# Mutations in a nanobody designed against a DUF3221 protein

The target is a DUF3221 domain-containing protein from Mesobacillus subterraneus.

Target sequence: MALKYIFISLLFLLSGCSDSINAPRTDNPTVKEMLSLNADADLFVAEGYVFSNASHVDWVNEYEYELGEQVGEITKQADTHWEFEDWTASSLPVGTRIYATNAPFYIAIVNGHEIPYIKLVEG

Starting nanobody, numbered sequentially along the chain: QVQLVESGGGLVQAGGSLRLSCAASGSISNAFAAGWYRQAPGKQRELVAAILFAGYTHYADSVKGRFTLSRDNAKNTVYLQMNSLKPEDTAVYYCNVADFREYWGQGTQVTVSS

Predicted structure:
């Protein structure tokens, strides 16, 4: 009885694995892979993809994009790959709004600052 | 640690073509971005072309329609096909690859004579 409720509760709160099976069947990088390469990686998961902070990439910072509509909001922060579900971030605060652009990256707005995140999709 | 080695530069007449290659010593399959910058004598380094992980490409206005960037993850190589070359394309061309860090090649000279 208690194990069933814990399992069900984990499924509602930590069922990112179940939701992640709806992600495209691709060779796209995973949260596990990215965190194994850099334990301090600034990532979030959304729409079946991993997004990574691209603030260090010179031309991304210099790109003249137009901010589009809000596509989502960070709802959870986690530091272990198995806790990542849709709209979970490793570093971004809960409540951070995420915006699309006319460029191939999203923008997180943190304290008025626009931070670029690129979708990690194998092309 | 990734090391980048450019090749394919040289002297070419205006209207000619060159293909630059950038060979990486390690895997670039997880690279966020790859591309080429150039620096002419006495000028600041400028972006020429970049490709994002998803295959989205960006070109400087001065090279659009003439240059084509591509990457081959299986060969850990980034290419820049340069067609219809002009004297103003004369520069040292630097390969750039970025994952959580940025990596730069040593550069390859391209000289376009009139």
């Amino acid at each position: 009885m208690a194990l069933k409720y814990i399992f069900i509760s984990l499924l509602f709160l930590l069922s990112g694995c179940s939701d992640s099976i709806n992600a495209p069947r691709t060779d796209n990088p995973t949260v596990k892979e990215m965190l194994s390469l850099n334990a301090d990686a600034d990532l979030f998961v959304a729409e079946g993809y991993v997004f990574s902070n691209a603030s260090h990439v010179d031309w991304v910072n210099e790109y003249e994009y137009e901010l589009g509509e809000q596509v989502g909001e960070i709802t959870k922060q986690a530091d272990t790959h198995w806790e990542f579900e849709d709209w979970t971030a490793s570093s971004l605060p809960v409540g951070t709004r995420i915006y699309a652009t006319n460029a191939p990256f999203y923008i997180a707005i943190v304290n008025g600052h626009e931070i670029p995140y690129i979708k990690l999709v194998e092309g | 640690q990734v090391q980048l080695v450019e090749s394919g530069g040289g002297l070419v007449q205006a209207g000619g073509s060159l293909r630059l290659s950038c060979a990486a010593s390690g895997s670039i399959s997880n690279a966020f971005a790859a591309g080429w910058y150039r620096q002419a004598p006495g000028k600041q380094r400028e972006l020429v072309a970049a490709i994002l992980f998803a295959g989205y490409t960006h070109y400087a206005d001065s090279v659009k329609g003439r240059f084509t960037l591509s990457r081959d993850n299986a060969k850990n190589t980034v290419y820049l096909q340069m067609n219809s070359l002009k004297p103003e394309d004369t520069a040292v061309y630097y390969c750039n690859v970025a994952d959580f860090r940025e990596y730069w090649g040593q550069g390859t000279q391209v000289t376009v004579s009139s």

All structures and changes in binding described here are computed predictions, not measurements.

1. The first design mutates the binder's alanine 54 to glycine and tyrosine 56 to phenylalanine, both in CDR2. It is predicted to boost binding and becomes the working design. Tyr56 rested against the target's Pro104; without the hydroxyl, the ring also meets Trp59 and Tyr63, a patch suited to a nonpolar aromatic group. Gly54 only grazes the target's Val121, which alanine lay against, and Gly123. The wider ring contact may explain the gain, though neither mutation is tested alone.

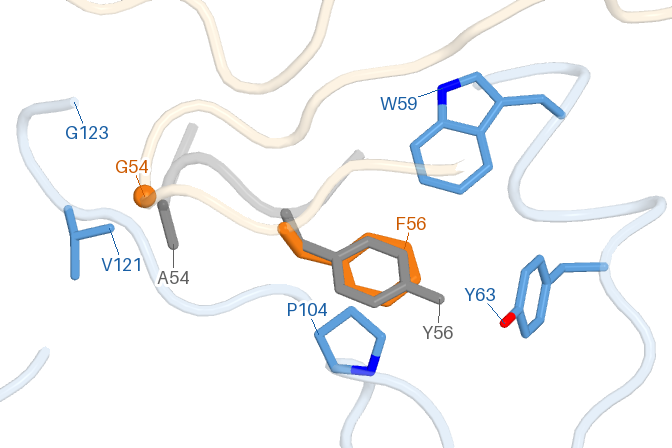
Tyrosine 56 to phenylalanine and alanine 54 to glycine, with old side chains gray, new ones orange, and target residues, including Trp59, Tyr63, Pro104 and Val121, blue. In every panel, a dashed line is a polar contact in that particular model; the text counts only contacts that most of the models share.

2. Changing asparagine 30 to valine in CDR1 and phenylalanine 56 to leucine scores below the working design. Val30 keeps the contact with the target's Leu37 and adds Met34. Leu56, however, leaves the target's Trp59 and Tyr63 and only brushes Pro104. Leucine is hydrophobic too, but seems to lack the breadth to span this patch.

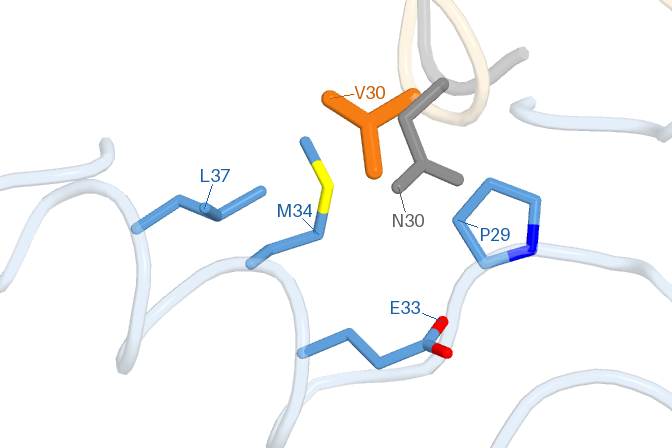
Asparagine 30 to valine, near the target's Met34 and Leu37.

3. This design changes phenylalanine 32 to asparagine, leucine 52 to isoleucine, phenylalanine 56 to methionine and arginine 101 to isoleucine. It is predicted to weaken binding sharply, and no reliable complex emerges. Phe32 had nestled among the target's Ser52, His56, Ile118 and Leu120, while Leu52 and Phe56 shared its Trp59 and Pro104. Arg101 was marginal. Disturbing both hydrophobic clusters at once is a plausible cause.

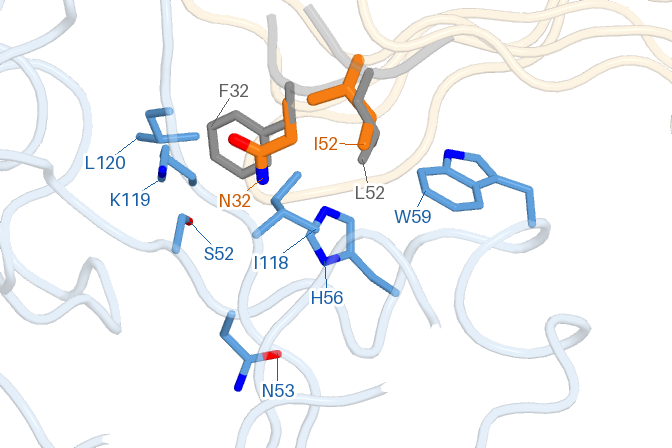
Phenylalanine 32 to asparagine and leucine 52 to isoleucine, with the target's His56, Trp59, Ile118 and Leu120.

4. With asparagine 30 to histidine, phenylalanine 32 to isoleucine, alanine 50 to phenylalanine and phenylalanine 100 to asparagine, the design comes out far behind in the prediction. His30 and Phe50 keep their predecessors' target partners, Leu37 and Trp59. Ile32 retains the target's Leu120 but trades Ser52, His56 and Ile118 for Ala54 and Val57. In CDR3, Asn100 holds the target's Asn38 but loses Met34, Ala41 and a backbone hydrogen bond to His56. A new backbone bond from the binder's Gly54 to the target's Val121 apparently cannot offset the lost rings.

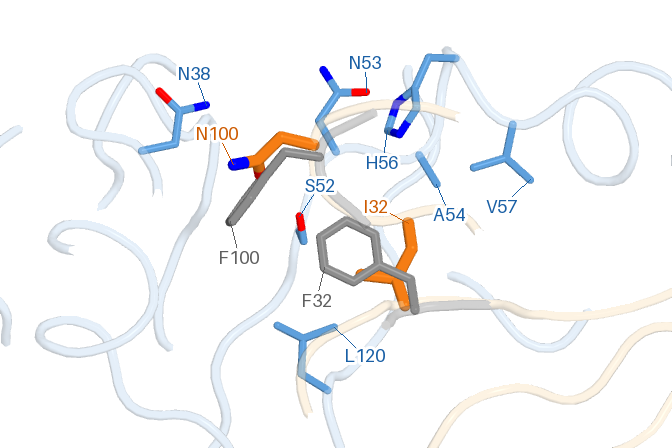
Phenylalanine 32 to isoleucine and phenylalanine 100 to asparagine, beside the target's Asn38, His56, Val57 and Leu120.

5. Mutating leucine 52 to tyrosine and histidine 58 to glutamine in CDR2 is predicted to diminish binding greatly. The model cannot place this binder with any certainty. Leu52 had fitted among the target's Trp59, Pro104 and Ile118, where a long ring with a polar tip may be hard to accommodate. His58, which lay against the target's Tyr63, could also be missed.

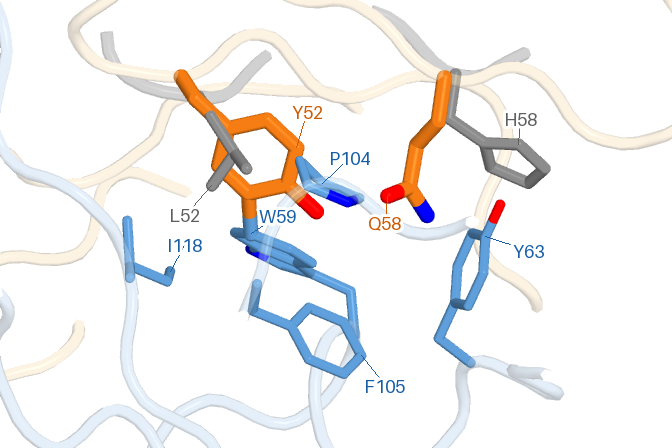
Leucine 52 to tyrosine and histidine 58 to glutamine, with the target's Trp59, Tyr63, Pro104 and Ile118.

6. A design with alanine 33 to valine and glycine 54 to valine scores below the working design. Val33 firms up faint contacts with the target's Val57 and Trp59, and the binder's Phe53 gains the target's Leu120, while Val54 finds no stable partner. These contacts do not explain the decline. Valine's branching might strain CDR2 where glycine was flexible.

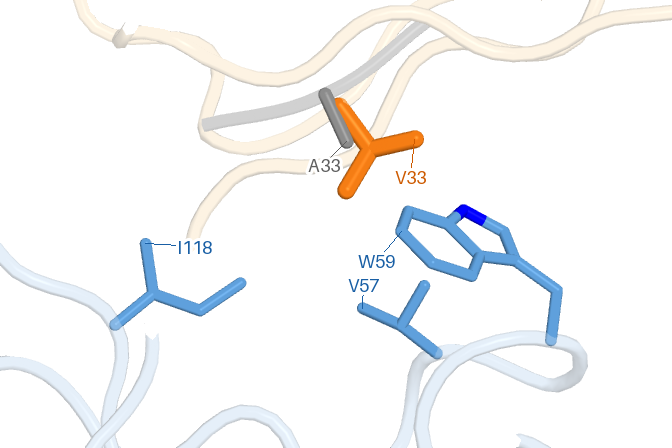
Alanine 33 to valine near the target's Val57 and Trp59, with the old binder superimposed on the new pose.

7. Alanine 34 to isoleucine, together with phenylalanine 100 to isoleucine, is predicted to weaken binding severely. No dependable binding arrangement is found. Ala34 had no lasting contact with the target, so extra bulk there might disturb the nanobody itself. Phe100 had covered the target's Met34, Asn38 and Ala41, a stretch that a shorter, branched side chain may fail to bridge.

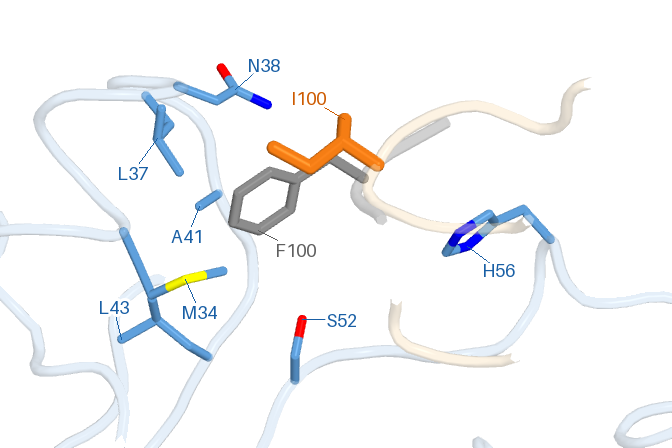
Phenylalanine 100 to isoleucine, facing the target's Met34, Asn38 and Ala41.

8. Here the mutations are phenylalanine 32 to tyrosine, alanine 33 to aspartate, phenylalanine 53 to leucine and alanine 98 to arginine. The design comes out far behind in the prediction, with its placement unresolved. Both alanines lay by the target's Val57, so charged replacements could be costly beside that nonpolar group. Tyr32 also brings a hydroxyl to the site by the target's Ile118 and Leu120, whereas Phe53 had only skimmed the chain's end. No single culprit can be identified.

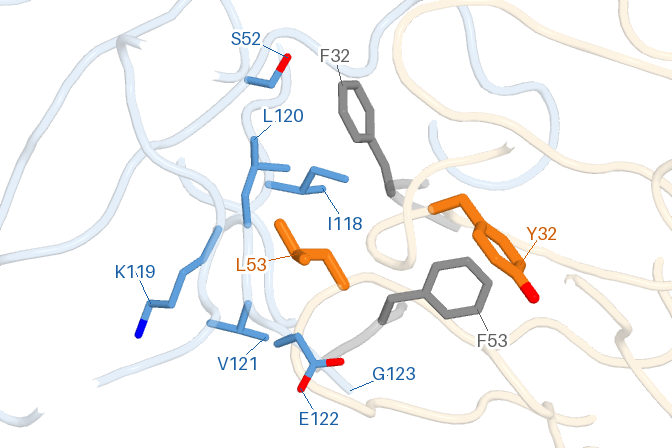
Phenylalanine 32 to tyrosine and phenylalanine 53 to leucine, overlaid on the earlier design's pose, near the target's Ser52, Ile118, Leu120 and Val121.

9. Changing leucine 52 to arginine and phenylalanine 53 to isoleucine scores far below the working design. No trustworthy complex is modelled. Arginine would bring a charge to the target's Trp59, Pro104 and Ile118, none of which can neutralize it. That seems a greater liability than losing the light touch of Phe53 on the target's Val121, Glu122 and Gly123.

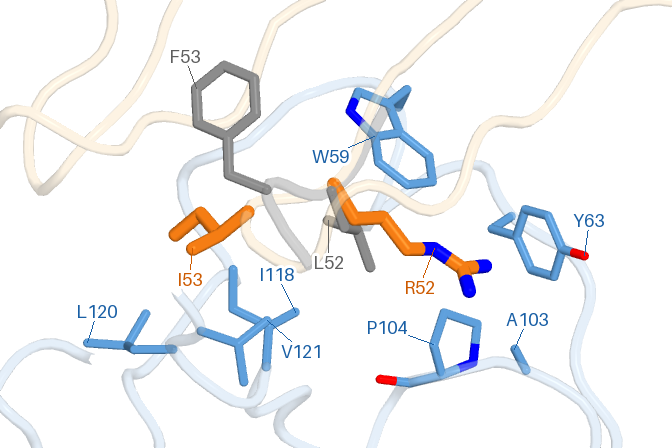
Leucine 52 to arginine and phenylalanine 53 to isoleucine, overlaid on the earlier design's pose, with the target's Trp59, Pro104, Ile118 and Val121.

10. The combination of leucine 52 to phenylalanine and glutamate 102 to lysine is predicted to diminish binding greatly. Glu102, in CDR3, sat near the like charge of the target's Asp58, so lysine looks attractive on paper, yet the binder finds no convincing position. Every replacement of Leu52 has accompanied such a result, suggesting a need for leucine's shape, though other mutations were always present.

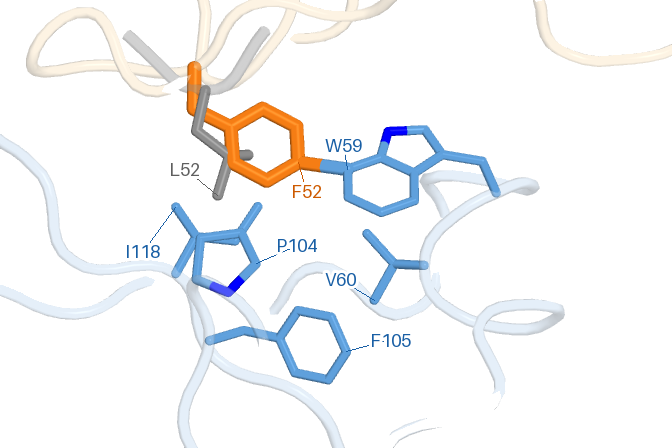
Leucine 52 to phenylalanine, among the target's Trp59, Pro104 and Ile118.

11. Phenylalanine 53 to tyrosine, on its own, leaves predicted binding about the same, and is not retained. Tyr53 turns a glancing contact into a fuller one with the target's Pro29, Leu120, Val121 and Glu122, and hydrogen-bonds to Glu122. Meanwhile the binder's Asn30 loses the target's Leu37, which may cancel the benefit.

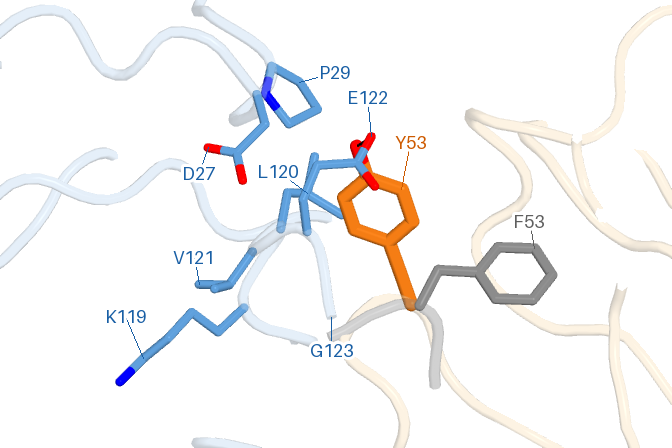
Phenylalanine 53 to tyrosine, beside the target's Pro29, Leu120, Val121 and Glu122.

12. A design carrying alanine 50 to leucine and aspartate 99 to leucine comes out far behind in the prediction. Its docking is too uncertain to read. Ala50 sat directly against the target's Trp59, perhaps leaving little room for growth. Asp99 bonded to the target's His56 through its backbone, which leucine could also do, so any harm there is probably indirect.

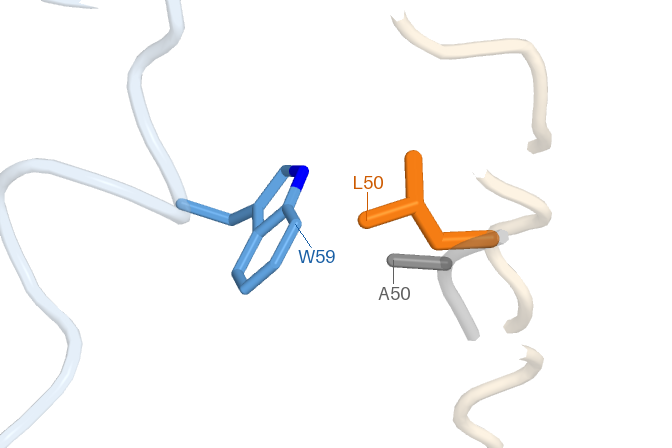
Alanine 50 to leucine, next to the target's Trp59.

13. Mutating phenylalanine 32 to valine and phenylalanine 100 to arginine is predicted to weaken binding drastically. No credible complex results. Valine is probably too small for the site between the target's His56, Ile118 and Leu120, while arginine substitutes a flexible, charged chain for the ring against its Met34 and Ala41.

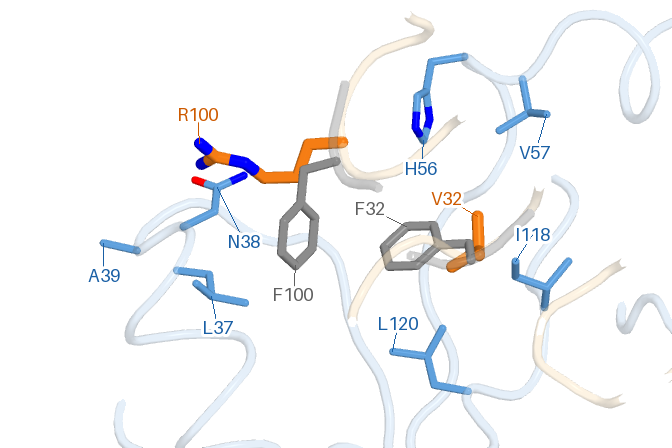
Phenylalanine 32 to valine and phenylalanine 100 to arginine, overlaid on the earlier design's pose, near the target's Asn38, His56, Ile118 and Leu120.

14. The single mutation of glutamate 102 to glutamine is predicted to strengthen binding, giving a new working design. Glutamate hydrogen-bonded to the backbone of the target's Asp58 but held a negative charge near that residue's own. Glutamine keeps this bond and the contact with the target's Val57, and adds hydrogen bonds to the Asp58 side chain and the His56 backbone. A neutral amide of similar size appears to turn repulsion into attraction.

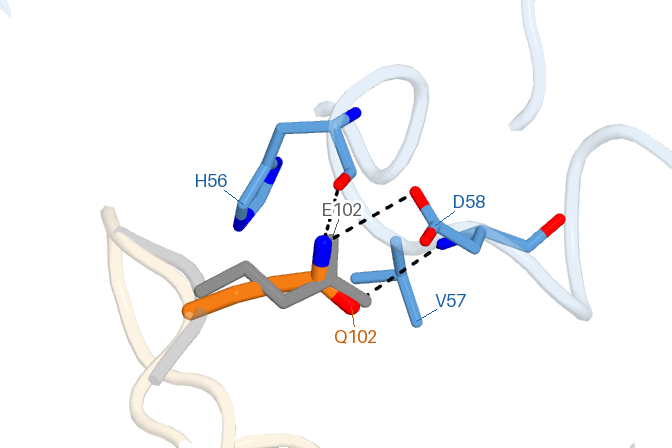
Glutamate 102 to glutamine, with the target's His56, Val57 and Asp58.

15. Asparagine 30 to isoleucine, paired with phenylalanine 53 to tyrosine, scores above the working design and replaces it. Tyr53 again meets the target's Pro29, Leu120 and Val121 and hydrogen-bonds to Glu122. Ile30 gives up asparagine's contacts with the target's Met34 and Leu37. Elsewhere the binder's Ala33 gains the target's Val57, while Leu52, Arg71 and Phe100 lose ties to its Pro104, Gly123 and His56, respectively. Tyrosine alone was neutral before Gln102 arrived, so the gain may depend on the combination; the contacts do not settle this.

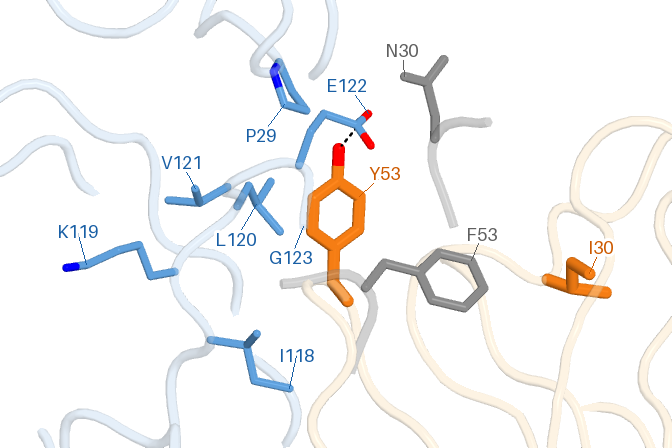
Phenylalanine 53 to tyrosine and asparagine 30 to isoleucine, with the target's Pro29, Leu120, Val121 and Glu122.

16. Phenylalanine 100 to leucine is predicted to diminish binding. The ring had spanned the target's Met34, Leu37, Asn38 and Ala41, whereas leucine reaches only Asn38. Because this mutation stands alone, it is direct evidence that the prediction favors phenylalanine here, probably for its broad, flat surface.

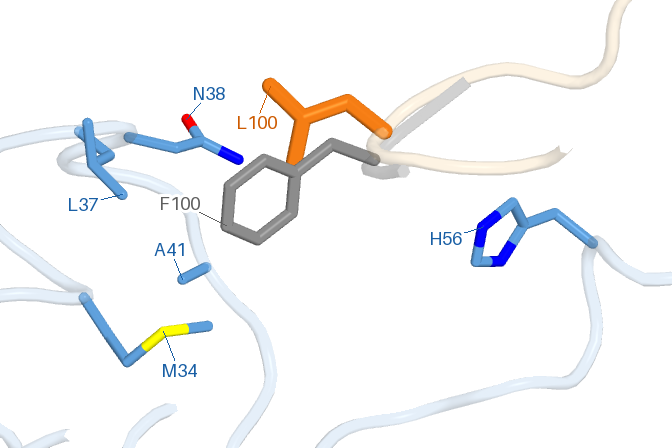
Phenylalanine 100 to leucine, facing the target's Met34, Leu37, Asn38 and Ala41.

17. With histidine 58 to lysine, the design comes out about level in the prediction, and the working design stands. Lysine preserves the contact with the target's Tyr63 and extends to Trp59. Its long chain can lie along aromatic rings, but the added contact brings no clear advantage.

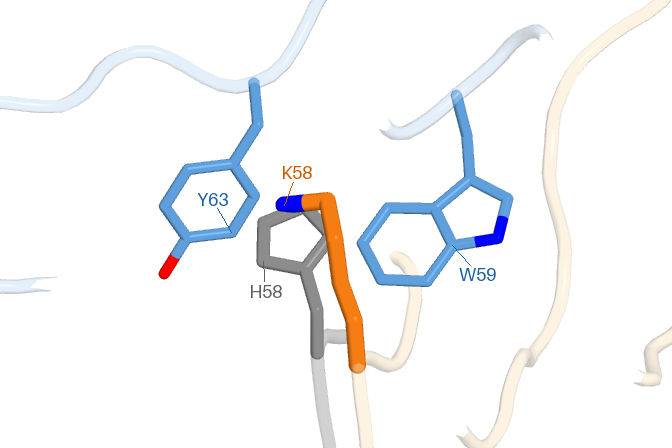
Histidine 58 to lysine, beside the target's Trp59 and Tyr63.

18. Changing glycine 54 to arginine and aspartate 99 to serine scores far below the working design. Arg54 settles against the target's Val121, and Ser99 keeps the backbone bond to its His56. The binder's His58 gains the target's Trp59, while Leu52 loses its Phe105. Such modest shifts do not account for so large a drop; an unpaired charge on arginine or an altered CDR3 shape might contribute.

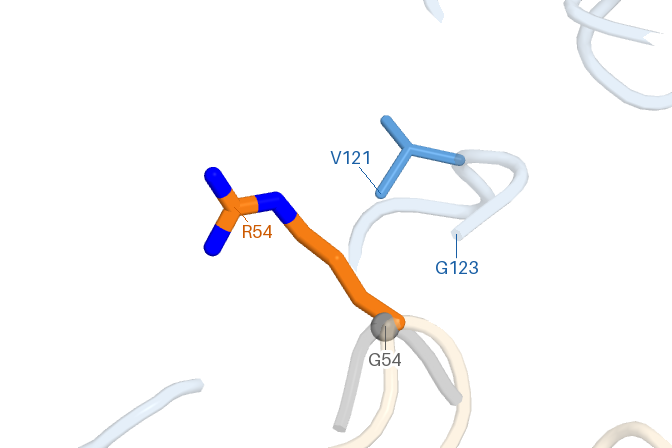
Glycine 54 to arginine, near the target's Val121 and Gly123.

19. This design mutates alanine 31 to isoleucine, glycine 54 to glutamine, threonine 57 to isoleucine and histidine 58 to lysine. It is predicted to boost binding and becomes the working design. Gln54 lies against the target's Val121 and hydrogen-bonds to the Pro104 backbone, a bond seen with neither valine nor arginine. Lys58 again spans the target's Trp59 and Tyr63, and neither new isoleucine makes steady contact. The binder's Ser29 and Ile30 gain the target's Leu37, and Ile30 its Pro29, while Phe32 and Leu52 shed some contacts. Lysine alone was neutral, making Gln54 a plausible contributor, though indirect effects of the isoleucines remain possible.

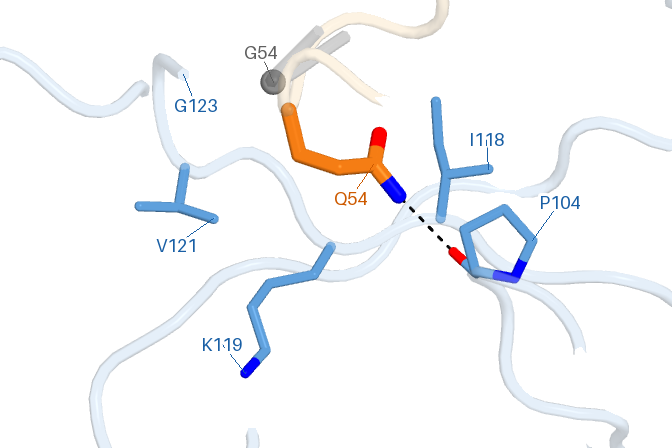
Glycine 54 to glutamine, with the target's Pro104 and Val121.

Design 19 is the best overall. It accumulates the changes from designs 1, 14, 15 and 19, and scores far above the starting nanobody, with a confidently predicted interface.

Final sequence: QVQLVESGGGLVQAGGSLRLSCAASGSISIIFAAGWYRQAPGKQRELVAAILYQGFIKYADSVKGRFTLSRDNAKNTVYLQMNSLKPEDTAVYYCNVADFRQYWGQGTQVTVSS

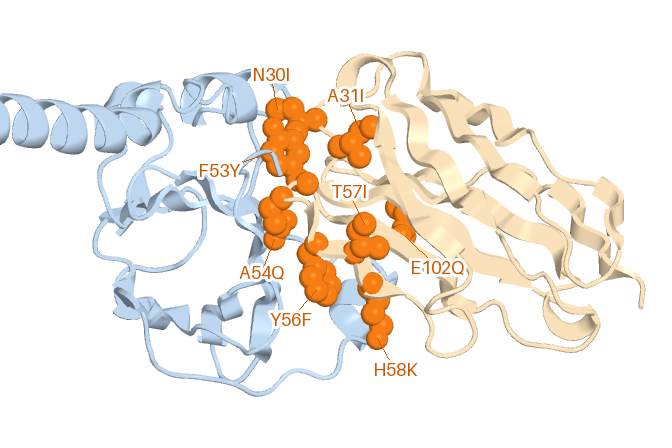
The whole final complex, with the target pale blue, the binder pale orange and side chains that differ from the start as orange spheres.

For this target, the predictions favor a hydrophobic center with well-placed polar groups around it. The binder's Phe100 covers the target's Met34, Asn38 and Ala41, where leucine falls short, and Phe32 occupies the site by its His56, Ile118 and Leu120. The binder's Leu47, Ala50, Leu52 and Phe56 gather around the target's Trp59. The favored pattern there is a small side chain at 50, leucine at 52 and a nonpolar ring at 56, although these preferences rest on combined mutations.

Around that center, the predictions favor neutral hydrogen-bonding side chains: glutamine at binder position 102 for the target's His56 and Asp58 and, less certainly, glutamine at 54 for its Pro104 backbone. Tyrosine at 53 fits along the end of the target chain, and position 58 accepts histidine or lysine. What the predictions discourage is shrinking the phenylalanines at 32, 56 and 100, adding bulk or charge at 52, bringing charges against the target's Val57, or leaving an acid beside its Asp58.